# Nanobody variants against a Plectus sambesii protein

The target is a caspase recruitment domain-containing protein from Plectus sambesii.

Target sequence: MDKQKQKAIEHHNVALINNIDPQAVVDNMFVSLLSLVEKEFIKKSNSTRRDTNCELIFILFRKREELEPFERFVEALKKTDASHKILAKAILKTYKQDKGTTGFETVSRTSLTGAEETNYGLQM

Starting nanobody, numbered sequentially along its chain: QLQLVESGGGLVQAGGSMRLSCAASGSISGYTVGWHRQAPGKQRELVAAILWTLVDYDDSVKGRFTISRDNTKNTVYLQMNSLKVEDTAVYYCARSGKRVPSKYYWGQGTQVTVSS

Predicted complex (target, then binder):
């Protein structure tokens, strides 16, 4: 998954881990995104729901961008219910805002102070 | 079992305002709470939802309706302004499940009727 898309998900990580139903999300996910082994792992997990949600997010982060794992995760959340839809819209809004802030500027003088900013990332 | 009781519905003229309340018998903090509505002959649809500071509105009510909550009273509100005849429906309060977030608790509903 693309790094900016990962950051958008990490920004909402606590809300996602606590409020996702991982089996319901996988049931609404594009059929070829997850392997049969990955689907079985999530649906038959002996772990807590929170730990299962962590594993689902890690699986999605490891997917190639060509498989569109971010877009398919957002779509699956929207299809699941109102509770998951609010999270989907929040992730998408964060991604669009971060992408807007990486826009071109006429003068890049802020590059002299950019190193200190990396210590306070949104994924915290 | 968690119980949700809606109140504040009734008859109102188009262009008017109304405030719905949903009193919960337990905590709403950390759960998604929302309002759904069902007009005669239509499917139940999401109107507004809130989870912590995150809010979502149906496009048909944006700018007219505001969802809010009071965690000390375990109460969720829907402020409805600039009401239209199309807003006529039974309004239901819902909260996400604890063990299964997709399994909601539902109230009994309150009728909102907007007359022209």
């Amino acid at each position: 998954m693309d790094k900016q898309k990962q950051k958008a998900i990490e920004h909402h990580n606590v809300a996602l881990i606590n409020n996702i139903d991982p089996q319901a999300v996988v049931d609404n996910m594009f059929v070829s995104l997850l392997s049969l082994v990955e689907k079985e792992f999530i649906k038959k997990s002996n772990s807590t729901r929170r730990d299962t949600n962590c594993e689902l997010i890690f699986i999605l982060f490891r997917k190639r961008e060509e498989l569109e794992p971010f877009e398919r995760f957002v779509e699956a959340l929207k299809k699941t219910d109102a509770s998951h839809k609010i999270l989907a819209k929040a992730i998408l809004k964060t991604y669009k805002q971060d992408k807007g802030t990486t826009g071109f500027e006429t003068v890049s003088r802020t590059s002299l102070t950019g190193a200190e900013e990396t210590n306070y990332g949104l994924q915290m | 079992q968690l119980q949700l009781v809606e109140s504040g519905g009734g008859l109102v003229q188009a262009g008017g305002s109304m405030r719905l309340s949903c009193a919960a018998s337990g905590s709403i903090s950390g759960y998604t709470v929302g309002w759904h509505r069902q007009a005669p002959g239509k499917q139940r649809e999401l109107v507004a939802a809130i989870l912590w500071t995150l809010v979502d509105y149906d496009d048909s009510v944006k700018g007219r309706f505001t969802i809010s909550r009071d965690n000390t009273k375990n109460t969720v509100y829907l402020q409805m302004n600039s009401l239209k005849v199309e807003d006529t429906a039974v309004y239901y309060c819902a909260r996400s499940g604890k063990r299964v977030p997709s399994k909601y608790y539902w109230g009994q509903g309150t009728q909102v009727t907007v007359s022209s």

None of these binders was made or assayed, and all structures and binding effects are computed predictions.

## CDR3 and the CDR2 salt bridge

What does S96T do, given that binder Ser96 in CDR3 only grazes target Ser83?

The swap is predicted to be damaging, so the starting design remains the parent, meaning the best design so far. The variant cannot be placed reliably on the target, and so faint a contact does not explain why.

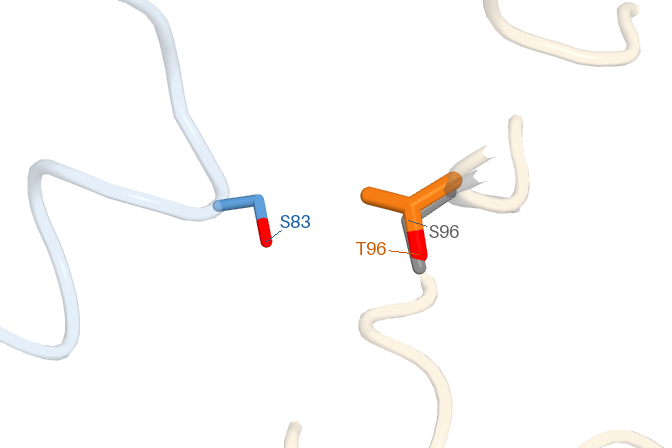
S96T overlaid on the parent's pose near target Ser83, with the old side chain gray, the new one orange and target residues blue. Dashes in these pictures mark polar contacts in a single prediction; the text counts only contacts that most of the models share.

Binder Pro101 rests against target Asn19, Asp21 and Arg49. How does P101L fare?

It is predicted to be severely damaging, and no dependable binding pose emerges. Proline's compact ring may both brace CDR3 and fit this polar patch in a way that the longer, more flexible leucine cannot.

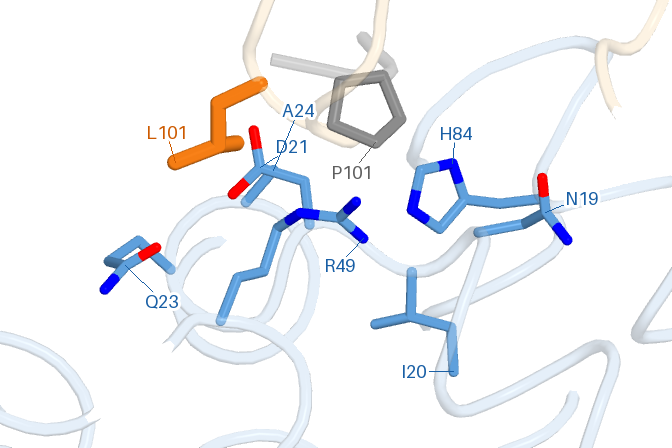
P101L overlaid on the parent's pose near target Asn19, Asp21 and Arg49.

In CDR2, binder Asp56 lies against target Ile86 and Lys89, forming a salt bridge with the lysine. What follows from D56N?

This round is predicted to be highly damaging, with the binder's placement left uncertain. Asparagine is about the size of aspartate but neutral, so losing the charge pair is the likely cause.

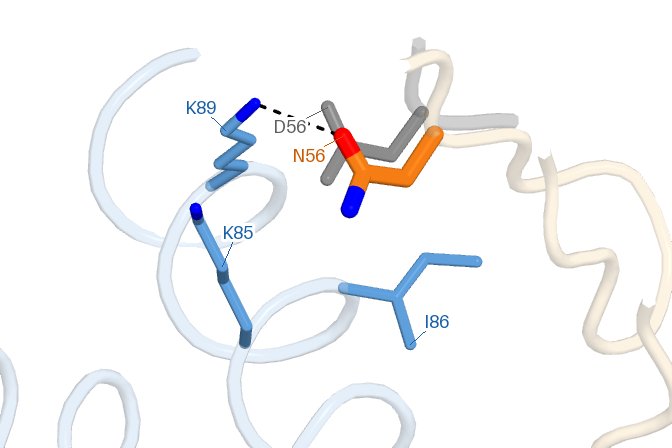
D56N beside target Lys85, Ile86 and Lys89.

What happens with S102Y, where binder Ser102 hydrogen-bonds to target Asp21?

Tyrosine is predicted to be damaging, and its contacts cannot be assigned with confidence. It still has a hydroxyl, but carries it at the far end of a bulky ring, probably too far out to reproduce serine's bond.

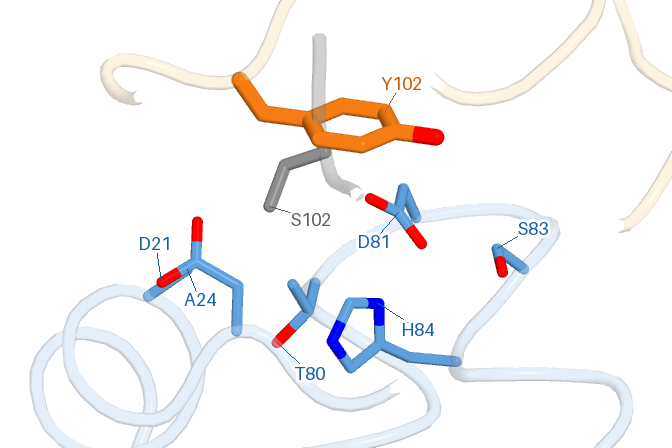
S102Y overlaid on the parent's pose near target Asp21, Asp81 and His84.

## Nonpolar side chains in CDR2 and CDR3

Binder Leu51 nestles against target Asn19, Ile86 and Leu87, while binder Pro101 meets target Asn19, Asp21 and Arg49. What comes of combining L51V with P101L?

The pair is predicted to be severely damaging and yields no trustworthy model of the complex. P101L already did great harm alone, so this round says little about valine at position 51.

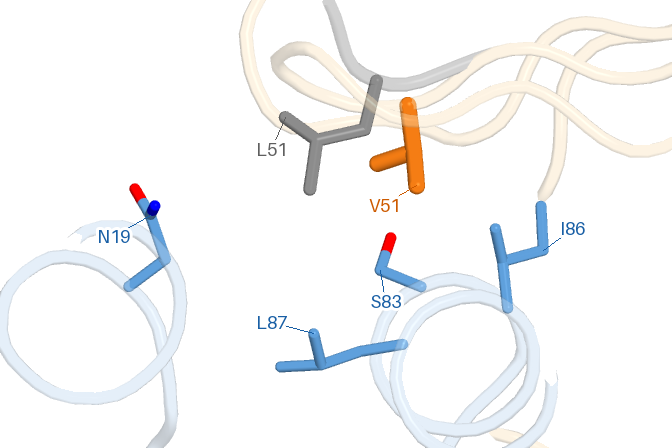
L51V with target Asn19, Ser83, Ile86 and Leu87.

Binder Val100 just brushes target Asp21. How does V100N compare with the parent?

It is predicted to be tolerated, making essentially no difference, and is not carried forward. Binder Asn100 skims the same aspartate, and binder Ser102 now sits snugly against it. Position 100 seems peripheral enough to take either a modest polar side chain or a nonpolar one.

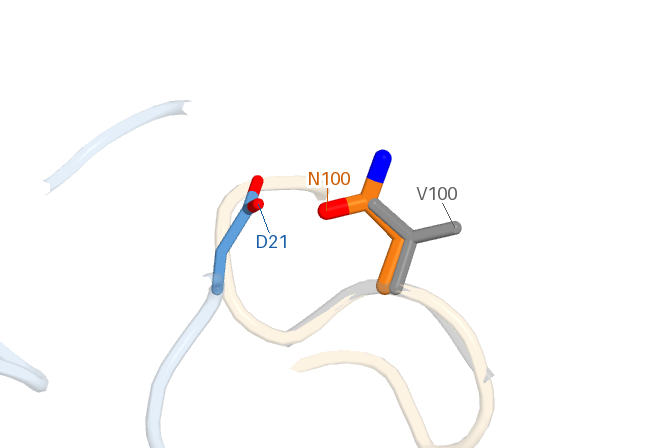
V100N near target Asp21, with the parent overlaid on the variant's pose.

Binder Leu51 contacts target Asn19, Ile86 and Leu87, and binder Leu54 contacts target Ile86 and Ala90. What do L51D and L54W do together?

They are predicted to be strongly damaging, leaving no clear docking arrangement. Aspartate would put a charge against a largely hydrophobic surface, and tryptophan may be too large for its place. Either swap or both could be responsible.

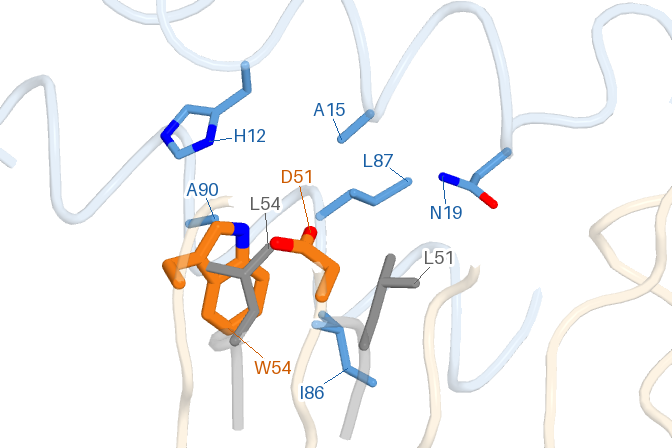
L51D and L54W with target Asn19, Ile86, Leu87 and Ala90.

Binder Trp52 covers target Val14 and Ala15, whereas binder Thr53 makes no consistent contact. What is the effect of W52L with T53N?

The combination is predicted to be advantageous, and both swaps enter the parent. Binder Leu52 only skims target Ala15, binder Asn53 has no steady partner, and binder Ser102 gains close contact with target Asp21. These contacts do not clearly explain the gain. Asparagine might suit the turn of CDR2, but neither swap is tried alone.

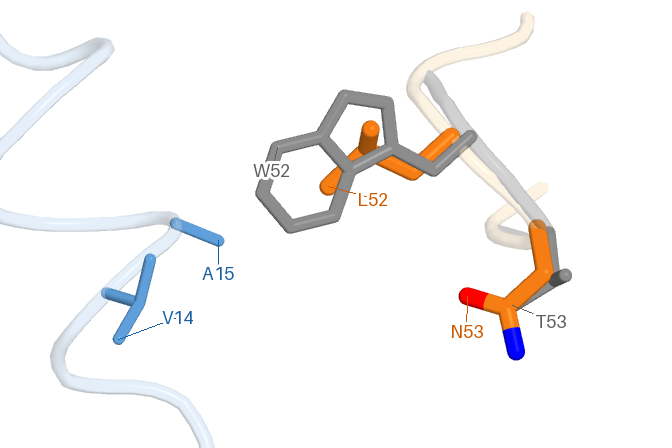
W52L and T53N near target Val14 and Ala15.

## Around target Asn19 and Asp21

In this parent, binder Ser102 sits against target Asp21 and hydrogen-bonds to both target Asp21 and Asp81. How does S102T turn out?

Threonine is predicted to be advantageous and is kept. It retains the bond and close contact with target Asp21, though not the bond to Asp81. Its branched side chain may hold the hydroxyl more steadily while keeping it as near the backbone as serine does.

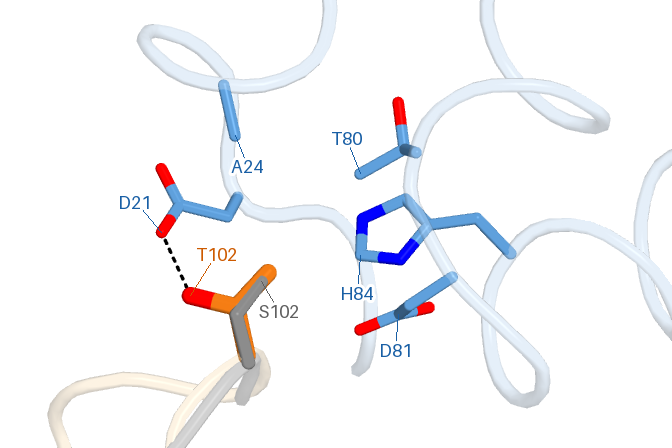
S102T near target Asp21 and Asp81, with the parent overlaid on the variant's pose.

Binder Ile28 in CDR1 has no regular target contact, and binder Leu52, as now modelled, leans on target Ala15. What happens with I28V and L52W?

This round is predicted to be advantageous, and the parent takes both swaps. Binder Val28 also lacks a steady contact, but binder Trp52 spreads over target Val14 and Ala15 and hydrogen-bonds to target Asn19. The backbone of binder Gly30 gains a bond to that asparagine too, while binder Leu46 loses its contact with target Ala82. Tryptophan's broad ring and its NH group offer a plausible explanation, although Val28 may contribute by adjusting CDR1.

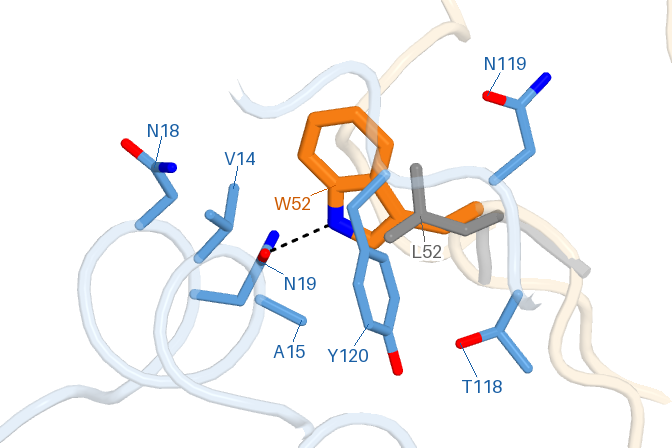
L52W with target Val14, Ala15, Asn18 and Asn19.

## The target helix from Ala82 to Ala90

What does L54F do, with binder Leu54 lying against target Ile86, Ala90 and Tyr120?

The swap is predicted to be damaging, so leucine stays. Binder Phe54 keeps those neighbors and also reaches target His12, so lost contacts are not the explanation. A rigid, flat ring may simply fit this surface less comfortably than leucine, even while touching more of it.

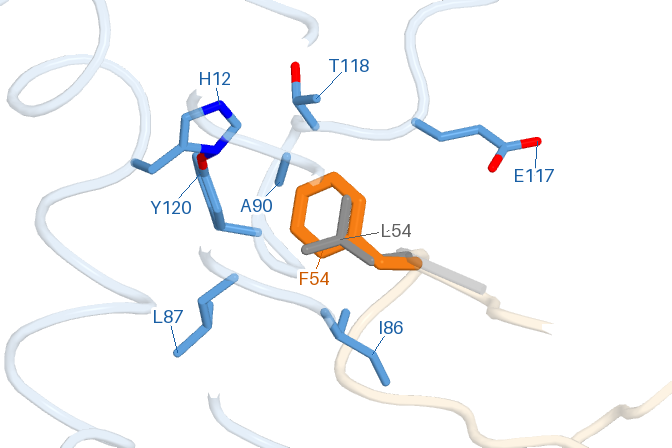
L54F among target His12, Ile86, Ala90 and Tyr120.

Binder Thr32 in CDR1 touches target Ser83 and hydrogen-bonds to it. How does T32H fare?

Histidine is predicted to be advantageous and joins the parent. It gives up the hydrogen bond but lies across both target Ala82 and Ser83, while binder Tyr104 gains a bond to Ser83. The ring probably covers this end of the helix more fully, with the tyrosine meeting the serine's need for a polar partner.

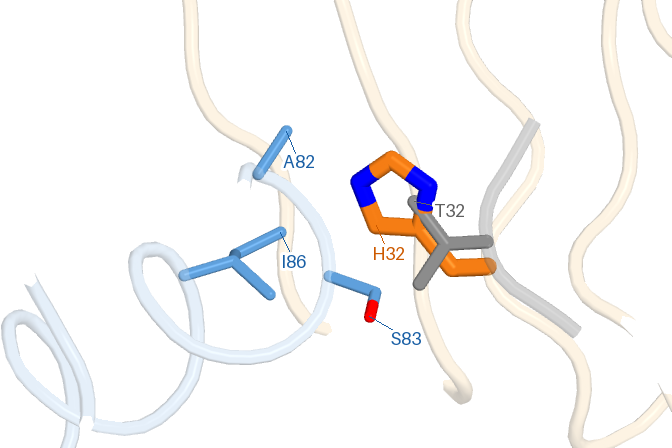
T32H beside target Ala82, Ser83 and Ile86.

Binder Val55 has a glancing contact with target Ile86, and binder Asp56 touches that isoleucine while pairing with target Lys89. What results from V55L plus D56Q?

Together they are predicted to be highly damaging, and the variant has no convincing position on the target. Glutamine cannot form the salt bridge, which echoes D56N and makes the missing charge the main suspect. A cost from V55L cannot be excluded.

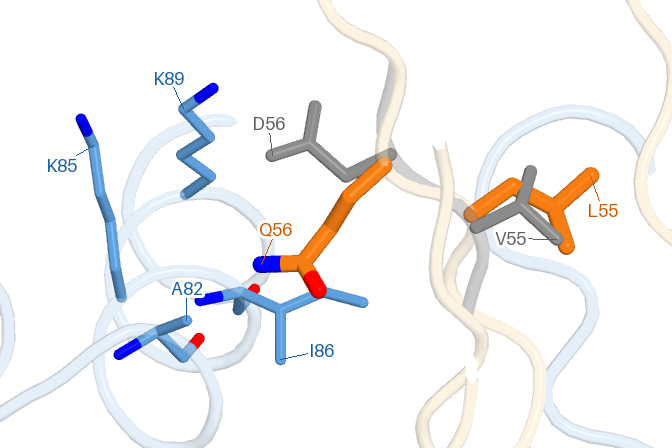
V55L and D56Q overlaid on the parent's pose near target Ile86 and Lys89.

## The target helix from Val14 to Asn19

Binder Gly30 hydrogen-bonds through its backbone to target Asn19. Binder Trp52 bonds to the same residue and now contacts target Val14, Ala15, Asn18 and Met124. What do G30N and W52V do?

The predicted effect is severely damaging. The binder shifts on the target, and its Asn30 and Val52 each only graze target Asn19. Valine is probably too small to replace the ring, and asparagine may disturb a backbone shape that glycine allows. Their effects cannot be separated here.

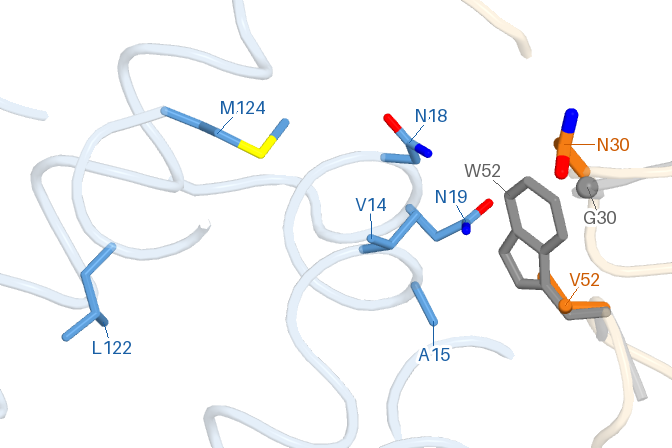
G30N and W52V with target Val14, Ala15, Asn18, Asn19 and Met124.

Binder Trp52 has those same contacts in the parent, while binder Asn53 lightly touches target Tyr120, Gln123 and Met124. How does W52L fare alongside N53S?

This pairing is predicted to be strongly damaging. Binder Leu52 meets target Ala15 and Tyr120, and binder Ser53 brushes target Thr118 and Tyr120. The hydrogen bonds from binder positions 30 and 52 to target Asn19 are both gone.

W52L was part of an advantageous round earlier, but that round introduced binder Asn53, and its parent had neither bond to lose. The contrast suggests that the Asn19 bonds, the asparagine at position 53, or both matter.

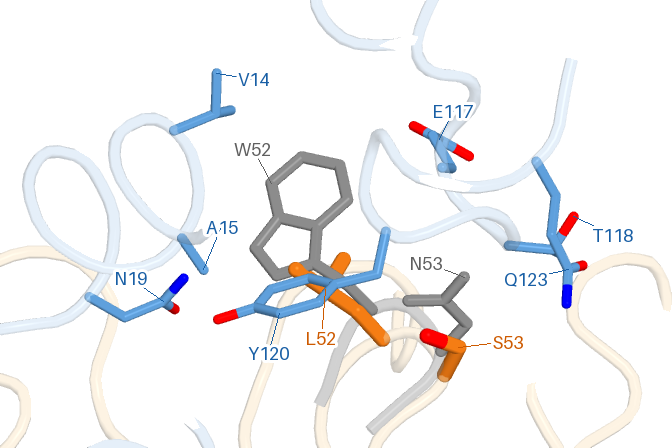
W52L and N53S near target Ala15, Asn19, Thr118 and Tyr120.

## Polar and hydrophobic patches

Binder Thr102 presses against target Asp21 and hydrogen-bonds to it. What follows from T102I?

Isoleucine is predicted to be severely damaging. The binder adopts a different pose, with its Ile102 against target Ala82, Lys85 and Ile86. Isoleucine branches like threonine but is larger and has no hydroxyl. Taken with the serine and tyrosine results, this suggests that the position needs a hydroxyl on a short side chain.

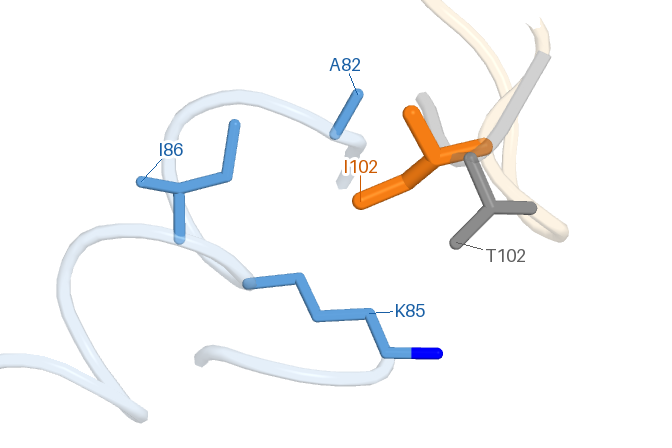
T102I near target Ala82, Lys85 and Ile86, with the parent overlaid on the variant's pose.

What about V100W together with T102I, where binder Val100 skirts target Asp21 and binder Thr102 bonds to it?

The two swaps are predicted to be highly damaging, and no reliable pose is found. T102I could account for that alone. Tryptophan does not rescue it, but its own effect is unknown.

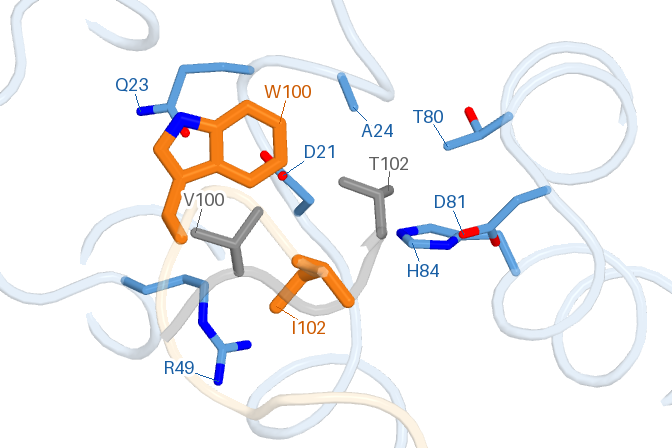
V100W and T102I overlaid on the parent's pose near target Asp21, Arg49 and Asp81.

Binder Leu54 rests on target Ile86 and Ala90. How does L54V compare?

Valine is predicted to be strongly damaging, with the binder's position left unresolved. It is hydrophobic but probably too short to reach across these residues. Since phenylalanine also fares worse than leucine, length and shape appear to count here as well as hydrophobicity.

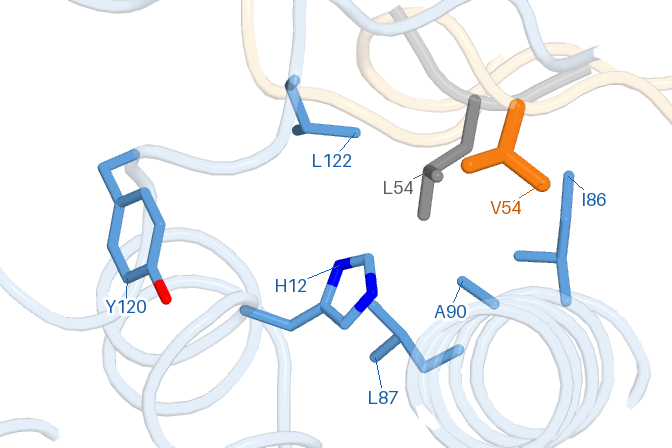
L54V with target Ile86, Leu87 and Ala90.

## The whole interface

The best design overall is the parent formed in the T32H round. It differs from the start by I28V, T32H, T53N and S102T, ranks far above it in the predictions, and has a confidently modelled interface.

Its sequence: QLQLVESGGGLVQAGGSMRLSCAASGSVSGYHVGWHRQAPGKQRELVAAILWNLVDYDDSVKGRFTISRDNTKNTVYLQMNSLKVEDTAVYYCARSGKRVPTKYYWGQGTQVTVSS

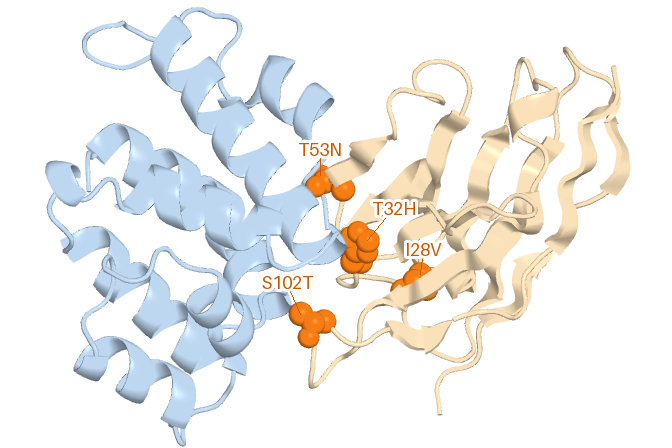
The final complex, with the target pale blue, the binder pale orange and the side chains that differ from the start shown as orange spheres.

The predictions favor a binder whose CDR2 lays well-fitted hydrophobic side chains on the target's helices. Binder Leu51 and Leu54 cover target Ile86, Leu87 and Ala90, and negatively charged binder Asp56 pairs with target Lys89. Binder Trp52 spans the surface around target Val14 and Ala15, and both it and the backbone of binder Gly30 hydrogen-bond to target Asn19. Support for binder Val28, Gly30, Leu51, Trp52 and Asn53 comes from paired swaps, so their individual worth is less certain.

Over the polar surface, the favored binder has compact Pro101 against target Asn19, Asp21 and Arg49, and a short hydroxyl side chain, preferably threonine, at position 102 for target Asp21. Binder His32 covers target Ala82 and Ser83. Binder Tyr104 hydrogen-bonds to target Asp81 and Ser83, and the backbone of binder Lys98 to target Arg49, although neither position is varied.

The predictions argue against neutralizing binder position 56, putting valine or phenylalanine at 54, replacing proline with leucine at 101, or placing a bulky or purely hydrophobic side chain at 102. With less certainty, they also discourage a negative charge at 51 and a smaller side chain at 52 once the bonds to target Asn19 are in place.